# Side-chain swaps in a minibinder against a biotin/lipoyl attachment domain

The target was a biotin/lipoyl attachment domain-containing protein from an unclassified Desulfotomaculum.

Target sequence: MGKPVNAPMAGKILEIFVKVGDRVKKNDAIVMMETMKMNVRMFAPEDGIVKTVNVSPMENVKVNTTLITLG

Starting binder sequence: SNDPLNMEVELDDPDEKELMDEVLEMLRSEKEVDAKAIRSEFKDLVKAFAGAKLSKRFIEFMKTLVDNFIEAKQQQ

Modelled complex:
Amino acid sequence: MGKPVNAPMAGKILEIFVKVGDRVKKNDAIVMMETMKMNVRMFAPEDGIVKTVNVSPMENVKVNTTLITLG
Amino acid sequence: SNDPLNMEVELDDPDEKELMDEVLEMLRSEKEVDAKAIRSEFKDLVKAFAGAKLSKRFIEFMKTLVDNFIEAKQQQ
């Protein structure tokens, strides 16, 4: 069970920069999403290893949908 | 600080970028707190940029972000 990184708003996933097993550092880009026609780049909130990737490119998500988990 | 707001909005307008940074910093600095105080501070920040040419879409984006942040904190 990892620490979730959740969508801050409803929107569409444009790109996922990480995969399960990747080591990330705080502030590494993990997901690009589009909300209200604005591009929002999401960053890792802390160092960790990607445990799960819970979304796919072009998927529409709701606020608080888990994007990835870190462990 | 608050991990759920670890993000950057891609904006071309320097006034919109500055205001977005101010709003994100405000939200990151708030303890689990009074929604009225957060909304009041947000309104004050927007007023401070009243001379800037802020798009309606950008203002609506910020309002939605603030509302979602408050809702998420109230659910935790």

Every structure and outcome here was computed, and none was measured in an assay.

## 1. Isoleucine in place of Met7

This mutant was predicted to bind more tightly than the starting design. On the binder's first strand, Met7 had rested against the target's Pro8, Val40 and Met42, and isoleucine kept only the last two. Its branched side chain favors strands and is less flexible than methionine, which may have outweighed the lost contact. The mutant became the running best.

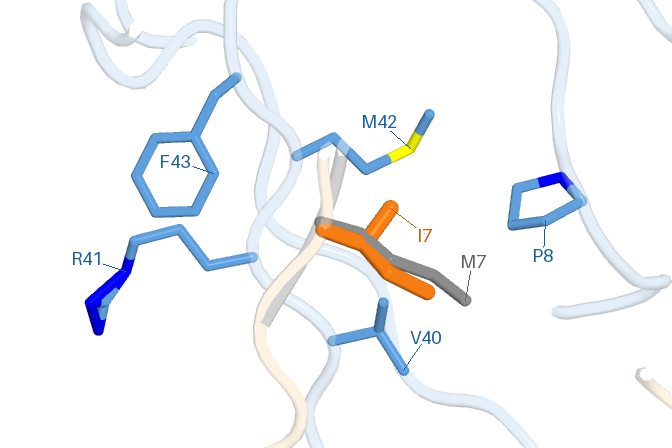
Isoleucine in place of Met7 beside target Pro8, Val40, Arg41, Met42 and Phe43, with the old side chain gray, the new one orange and target residues blue. These views use one predicted model apiece and draw its polar contacts as dashes; only those that persist from model to model count as bonds in the text.

## 2. Tyrosine in place of Phe61

This swap seemed to hurt predicted binding. Both rings, projecting from the binder's third helix, touched the target's Met9, Thr35, Met36, Met38 and Val40. Elsewhere, binder Val9 and Thr64 gained packing, while Glu10 lost a hydrogen bond to target Asn39. The added hydroxyl was probably a poor match for such greasy surroundings. Phe61 stayed.

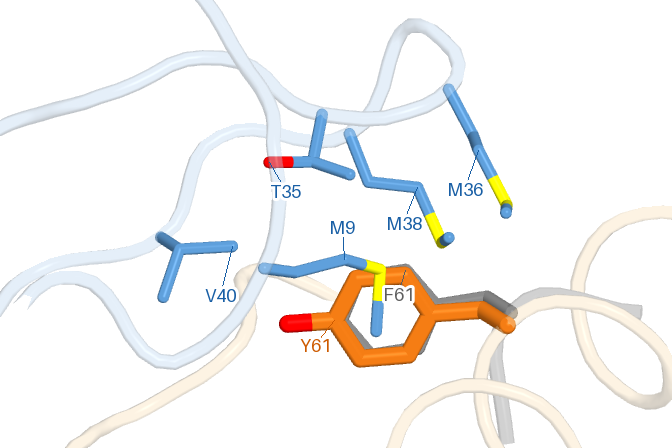
Tyrosine in place of Phe61, with target Met9, Thr35, Met36, Met38 and Val40.

## 3. Tryptophan in place of Ile7 and glutamine in place of Leu11

Together, these swaps hurt predicted binding badly. Binder Ile7 had lain against target Val40 and Met42, while Leu11, in a binder loop, had grazed target Met38. The mutant could not be placed reliably on the target, leaving no new contacts to interpret. Tryptophan's bulk, glutamine's polarity or both could have been responsible, and neither was kept.

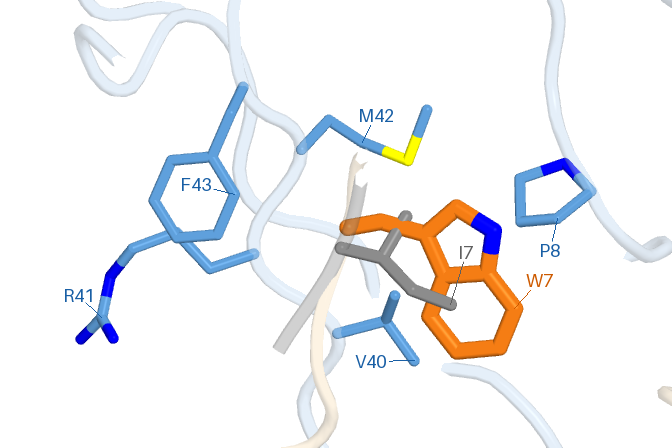
Tryptophan in place of Ile7, with target Pro8, Val40, Arg41, Met42 and Phe43.

## 4. Serine in place of Asn68

With this swap in the third helix, the predicted affinity rose. Binder Asn68 had hydrogen-bonded to the backbone of target Pro8 and touched Val63. Serine gave up that bond but lay against both target Met9 and Val63.

Other contacts shifted too. Binder Leu11 settled onto target Met38, Thr64 reached target Met36, and Gln75 hydrogen-bonded to target Asn64, while binder Val9 and Arg57 each lost a contact. The smaller side chain may have let the helix seat better. Ser68 joined Ile7 in the running best.

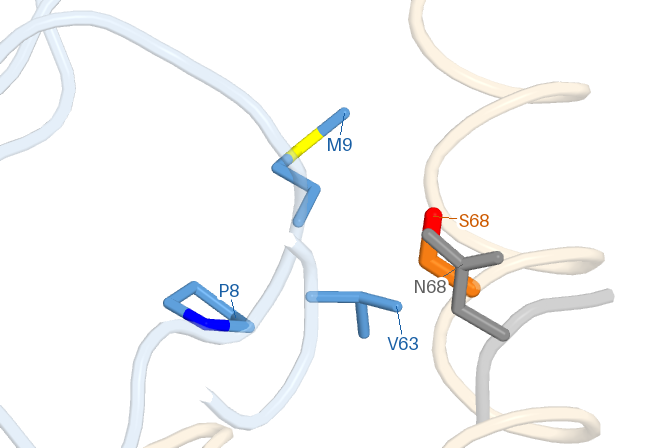
Serine in place of Asn68, with target Pro8, Met9 and Val63.

## 5. Isoleucines in place of Val9 and Phe61

The outcome of this pair was a large loss of predicted binding. On the binder's strand, Ile9 pressed against target Met38 and Val40, which valine had only brushed. On the helix, Ile61 touched target Met36 and Met38 but lacked the ring's contacts with Met9, Thr35 and Val40. Binder Leu11 and Thr64 also lost packing. Removing the broad ring was a plausible cause, although crowding by Ile9 could not be excluded. Both swaps were dropped.

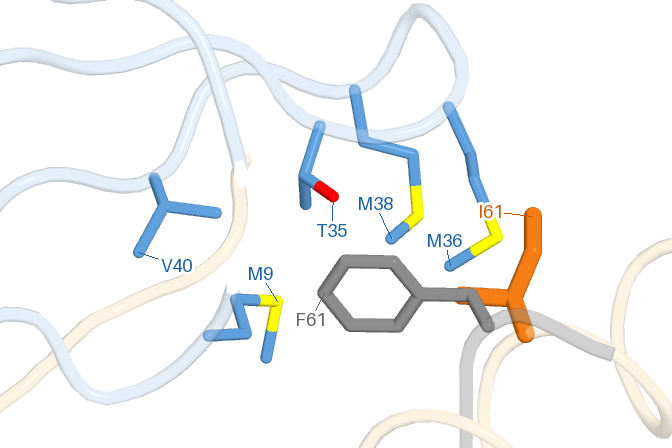
Isoleucine in place of Phe61, with target Met9, Thr35, Met36, Met38 and Val40.

## 6. Tyrosine in place of Glu8 and alanine in place of Arg57

When these swaps entered the running best, modelled binding declined steeply. Binder Glu8 had paired its backbone with target Arg41, formed a salt bridge with that arginine and touched Phe43. Arg57, on the third helix, had leaned on target Lys37 despite their like charges. No dependable bound structure emerged. Tyrosine could not supply the salt bridge and alanine had little reach, but their effects could not be separated. Neither was retained.

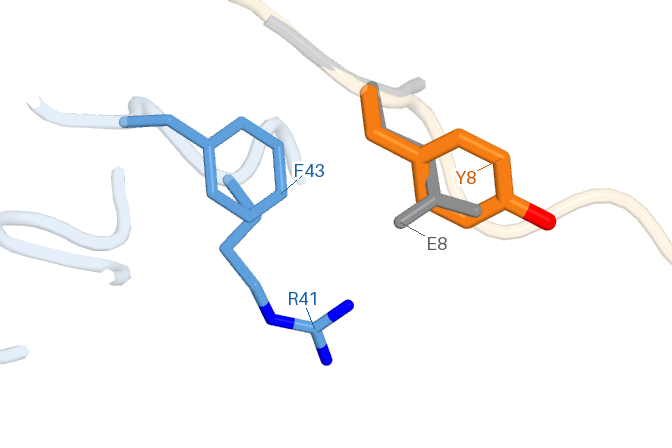
Tyrosine in place of Glu8, with target Arg41 and Phe43.

## 7. Tyrosine in place of Leu65

This mutant was predicted to bind more loosely than the running best. Leucine and tyrosine both met target Met9 from the third helix, so the contacts alone did not explain the loss. A larger ring with a polar tip may have fitted less comfortably against the methionine. Leu65 remained.

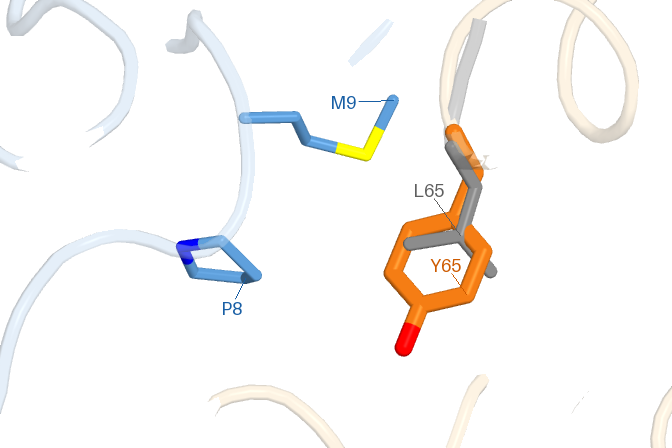
Tyrosine in place of Leu65, with target Pro8 and Met9.

## 8. Tyrosines in place of Asn2 and Ile7

These swaps appeared to weaken computed binding. Near the binder's N-terminus, Asn2 had scarcely reached target Lys3, whereas Tyr2 hydrogen-bonded to the backbone of target Asn6. Tyr7 added target Pro8 and Met9 to isoleucine's partners, Val40 and Met42.

However, binder Thr64 lost target Met9, and Ser68 lost target Val63. The ring at position 7 may have displaced the helix, though it was not tested alone. The pair was discarded.

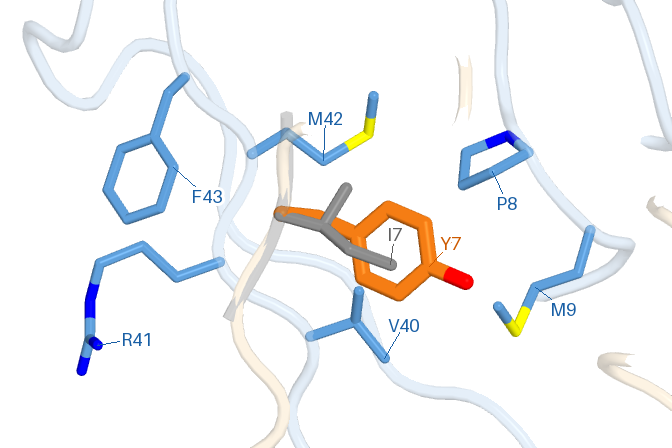
Tyrosine in place of Ile7, with target Pro8, Met9, Val40, Arg41, Met42 and Phe43.

## 9. Isoleucine in place of Leu65

This swap greatly reduced predicted binding. Isoleucine still touched target Met9, and binder Phe58 gained target Met38. But binder Thr64 came away from target Met9 and Met36, and Ser68 from target Val63. Isoleucine branches closer to the backbone than leucine and is less suited to helices, which may have disturbed the fit. Taken with the tyrosine result, this suggested that leucine's particular shape mattered, and it stayed.

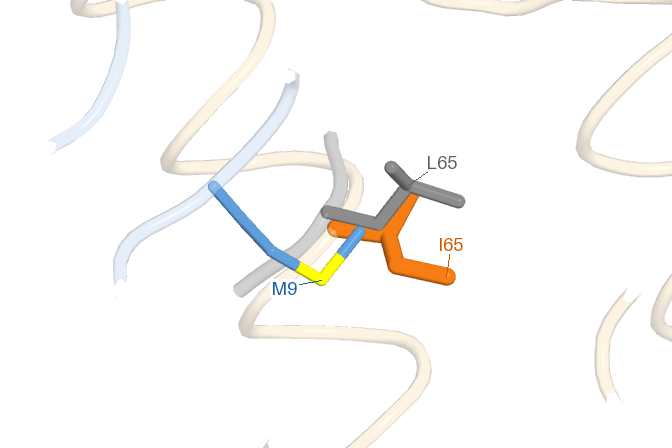
Isoleucine in place of Leu65, with target Met9.

## 10. Leucine in place of Glu10

With this swap just past the binder's strand, the predicted affinity held steady. Glu10 had made a salt bridge to target Arg41 and both backbone and side-chain hydrogen bonds to Asn39. Leucine preserved the backbone bond and nestled against target Met32, Asn39 and Arg41, while binder Ile7 picked up target Pro8. Nonpolar packing apparently made up for the lost polar interactions. The running best kept Glu10.

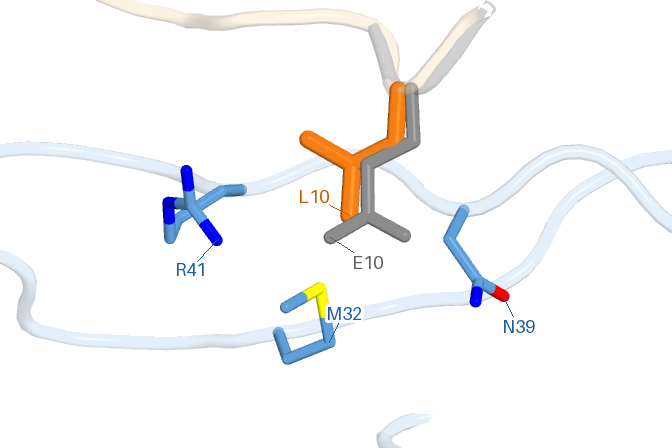
Leucine in place of Glu10, with target Met32, Asn39 and Arg41.

## 11. Glutamate in place of Leu11

The computed result was a severe loss of binding. Binder Leu11 had covered target Met38, whereas glutamate hardly reached it, and a new contact between binder Val9 and that methionine did not compensate. A charged group was probably a poor substitute on this nonpolar surface. By the same reasoning, glutamine here might have contributed to the loss in mutant 3. Leu11 was retained.

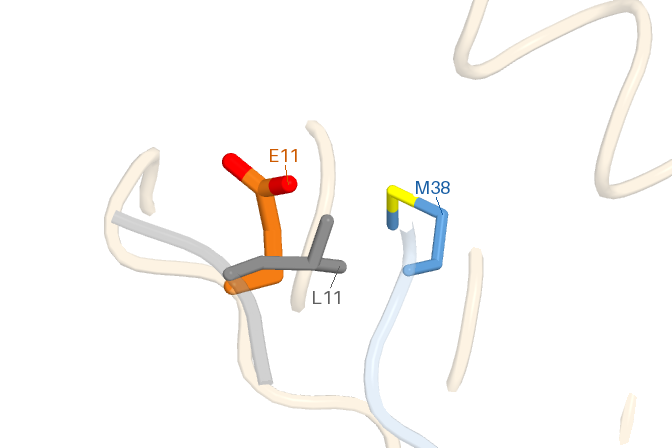
Glutamate in place of Leu11, with target Met38.

## 12. Lysine in place of Ala72

When lysine was introduced late in the third helix, predicted binding declined. Alanine had only skimmed target Val63 and Asn64. Lysine lay against both, but binder Gln75 lost its hydrogen bond to target Asn64. Placing a charge beside the valine, with no salt bridge to offset it, may have cost more than the packing gained. The swap was not kept.

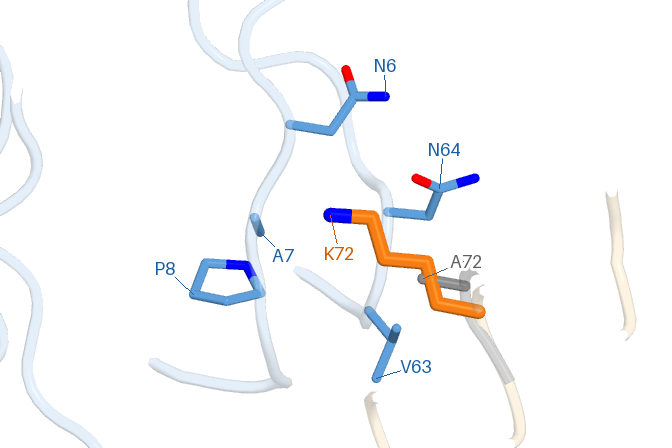
Lysine in place of Ala72, with target Asn6, Ala7, Pro8, Val63 and Asn64.

## 13. Aspartate in place of Glu60

In predicted binding, this mutant was hard to distinguish from the running best. Either acid, on the third helix, made only glancing contact with target Met36. Shortening a peripheral side chain while keeping its charge evidently changed little. Glu60 stayed.

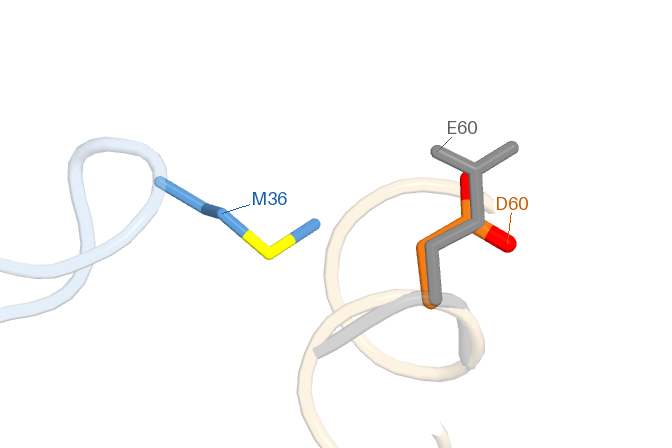
Aspartate in place of Glu60, with target Met36.

## 14. Glutamine in place of Pro4

This swap seemed not to matter for predicted binding. Pro4, in the binder's N-terminal loop, had just brushed target Pro8. Glutamine packed against that residue and hydrogen-bonded to target Asn64 and the backbone of Ala7. Binder Asp3 also gained a salt bridge with target Lys3 and contact with Pro45. Such bonds may have earned little because they competed with water and required ordering a flexible loop. The swap was not carried forward.

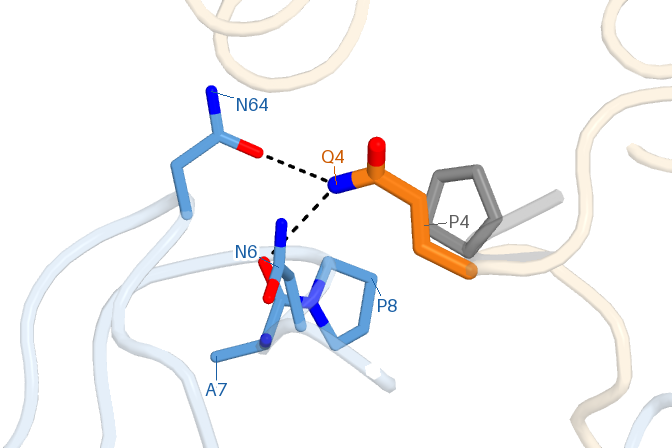
Glutamine in place of Pro4, with target Asn6, Ala7, Pro8 and Asn64.

## 15. Asparagine in place of Pro4 and isoleucine in place of Ala72

This combination helped predicted binding. Both original binder residues had been at the fringe of contact. Asn4 now rested on target Asn6 and Pro8, Ile72 covered target Pro8, Val63 and Asn64, and binder Asp3 reached target Pro45.

Binder Gln75 lost its bond to target Asn64, as it had with lysine at 72, so that bond appeared dispensable. An uncharged, hydrophobic side chain plausibly suited the proline and valine better than lysine had, but neither swap was tested alone. Both entered the running best.

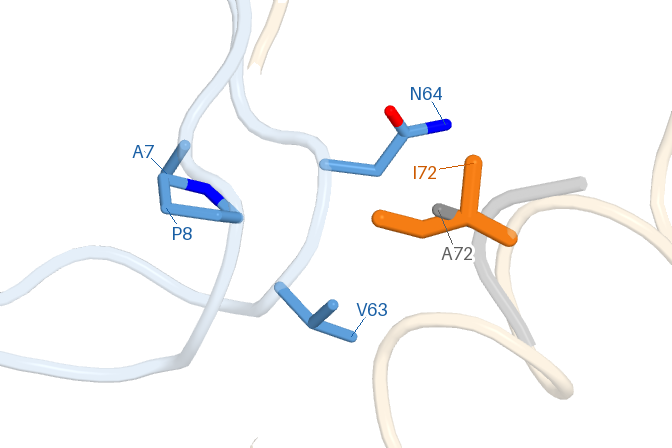
Isoleucine in place of Ala72, with target Ala7, Pro8, Val63 and Asn64.

## 16. Serine in place of Asn6 and methionine in place of Arg57

With these swaps introduced, the modelled affinity stayed about level. In the loop before the binder's strand, Ser6 lost asparagine's hydrogen bonds to target Asn27 and the Ala44 backbone, but kept the backbone pairing and packing with Phe43. Binder Met57 touched target Met38, as arginine had. Binder Ile7, Phe58 and Phe61 gained contacts, while Leu11 lost target Met38. The swaps may each have been mild, or may have cancelled out. Neither was adopted.

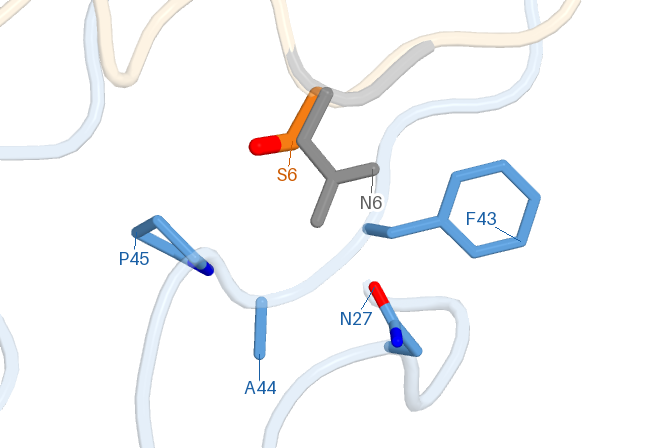
Serine in place of Asn6, with target Asn27, Phe43, Ala44 and Pro45.

## 17. Serine in place of Ala50

The outcome was no real change in predicted binding. Position 50 sat in a binder loop, and neither residue made lasting contact with the target. Binder Thr64 slipped off target Met36 at no evident cost. Ala50 stayed.

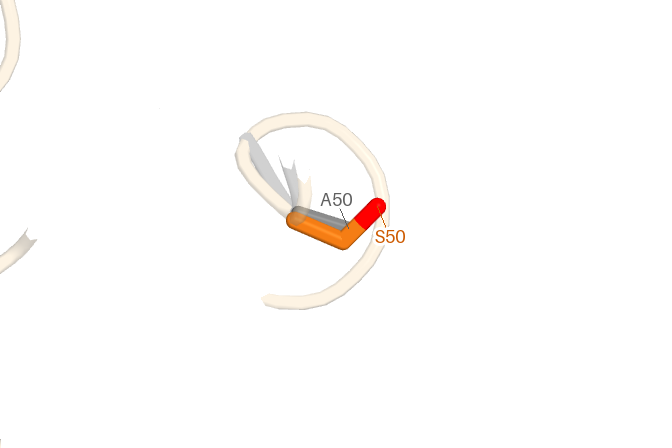
Serine in place of Ala50, with no target residue near enough to be drawn.

## The final design and what the predictions favored

Mutant 15 was the best overall, carrying Asn4, Ile7, Ser68 and Ile72. Its interface was modelled with confidence, and its predicted binding was far better than that of the starting design.

Final binder sequence: SNDNLNIEVELDDPDEKELMDEVLEMLRSEKEVDAKAIRSEFKDLVKAFAGAKLSKRFIEFMKTLVDSFIEIKQQQ

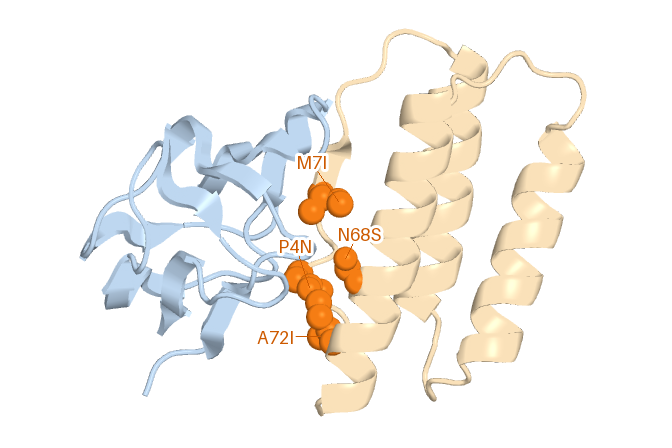
The whole final complex, with the target pale blue, the binder pale orange and side chains that differ from the start as orange spheres.

The predictions favored a binder that ran alongside the target's strand, with the backbones of binder positions 6, 8 and 10 bonded to target Phe43, Arg41 and Asn39. Isoleucine suited position 7, against target Val40 and Met42. Position 10 accepted glutamate or leucine, while the only replacement of Glu8 came in a pair that fared very poorly.

They also favored well-shaped nonpolar cover for the target's methionines: binder Phe61 across Met9, Thr35, Met38 and Val40, Leu65 on Met9, and Leu11 on Met38. Further along the helix, they preferred a small serine at 68 and, in combination with Asn4, isoleucine at 72 against target Pro8 and Val63.

The changes to avoid, by these predictions, were tyrosine at 61 or 65, isoleucine at 65, glutamate at 11 and lysine at 72. Large aromatics at 7 and isoleucine at 61 were also suspect, though seen only in paired swaps. Against this target, the fit of nonpolar side chains appeared to matter more than added hydrogen bonds.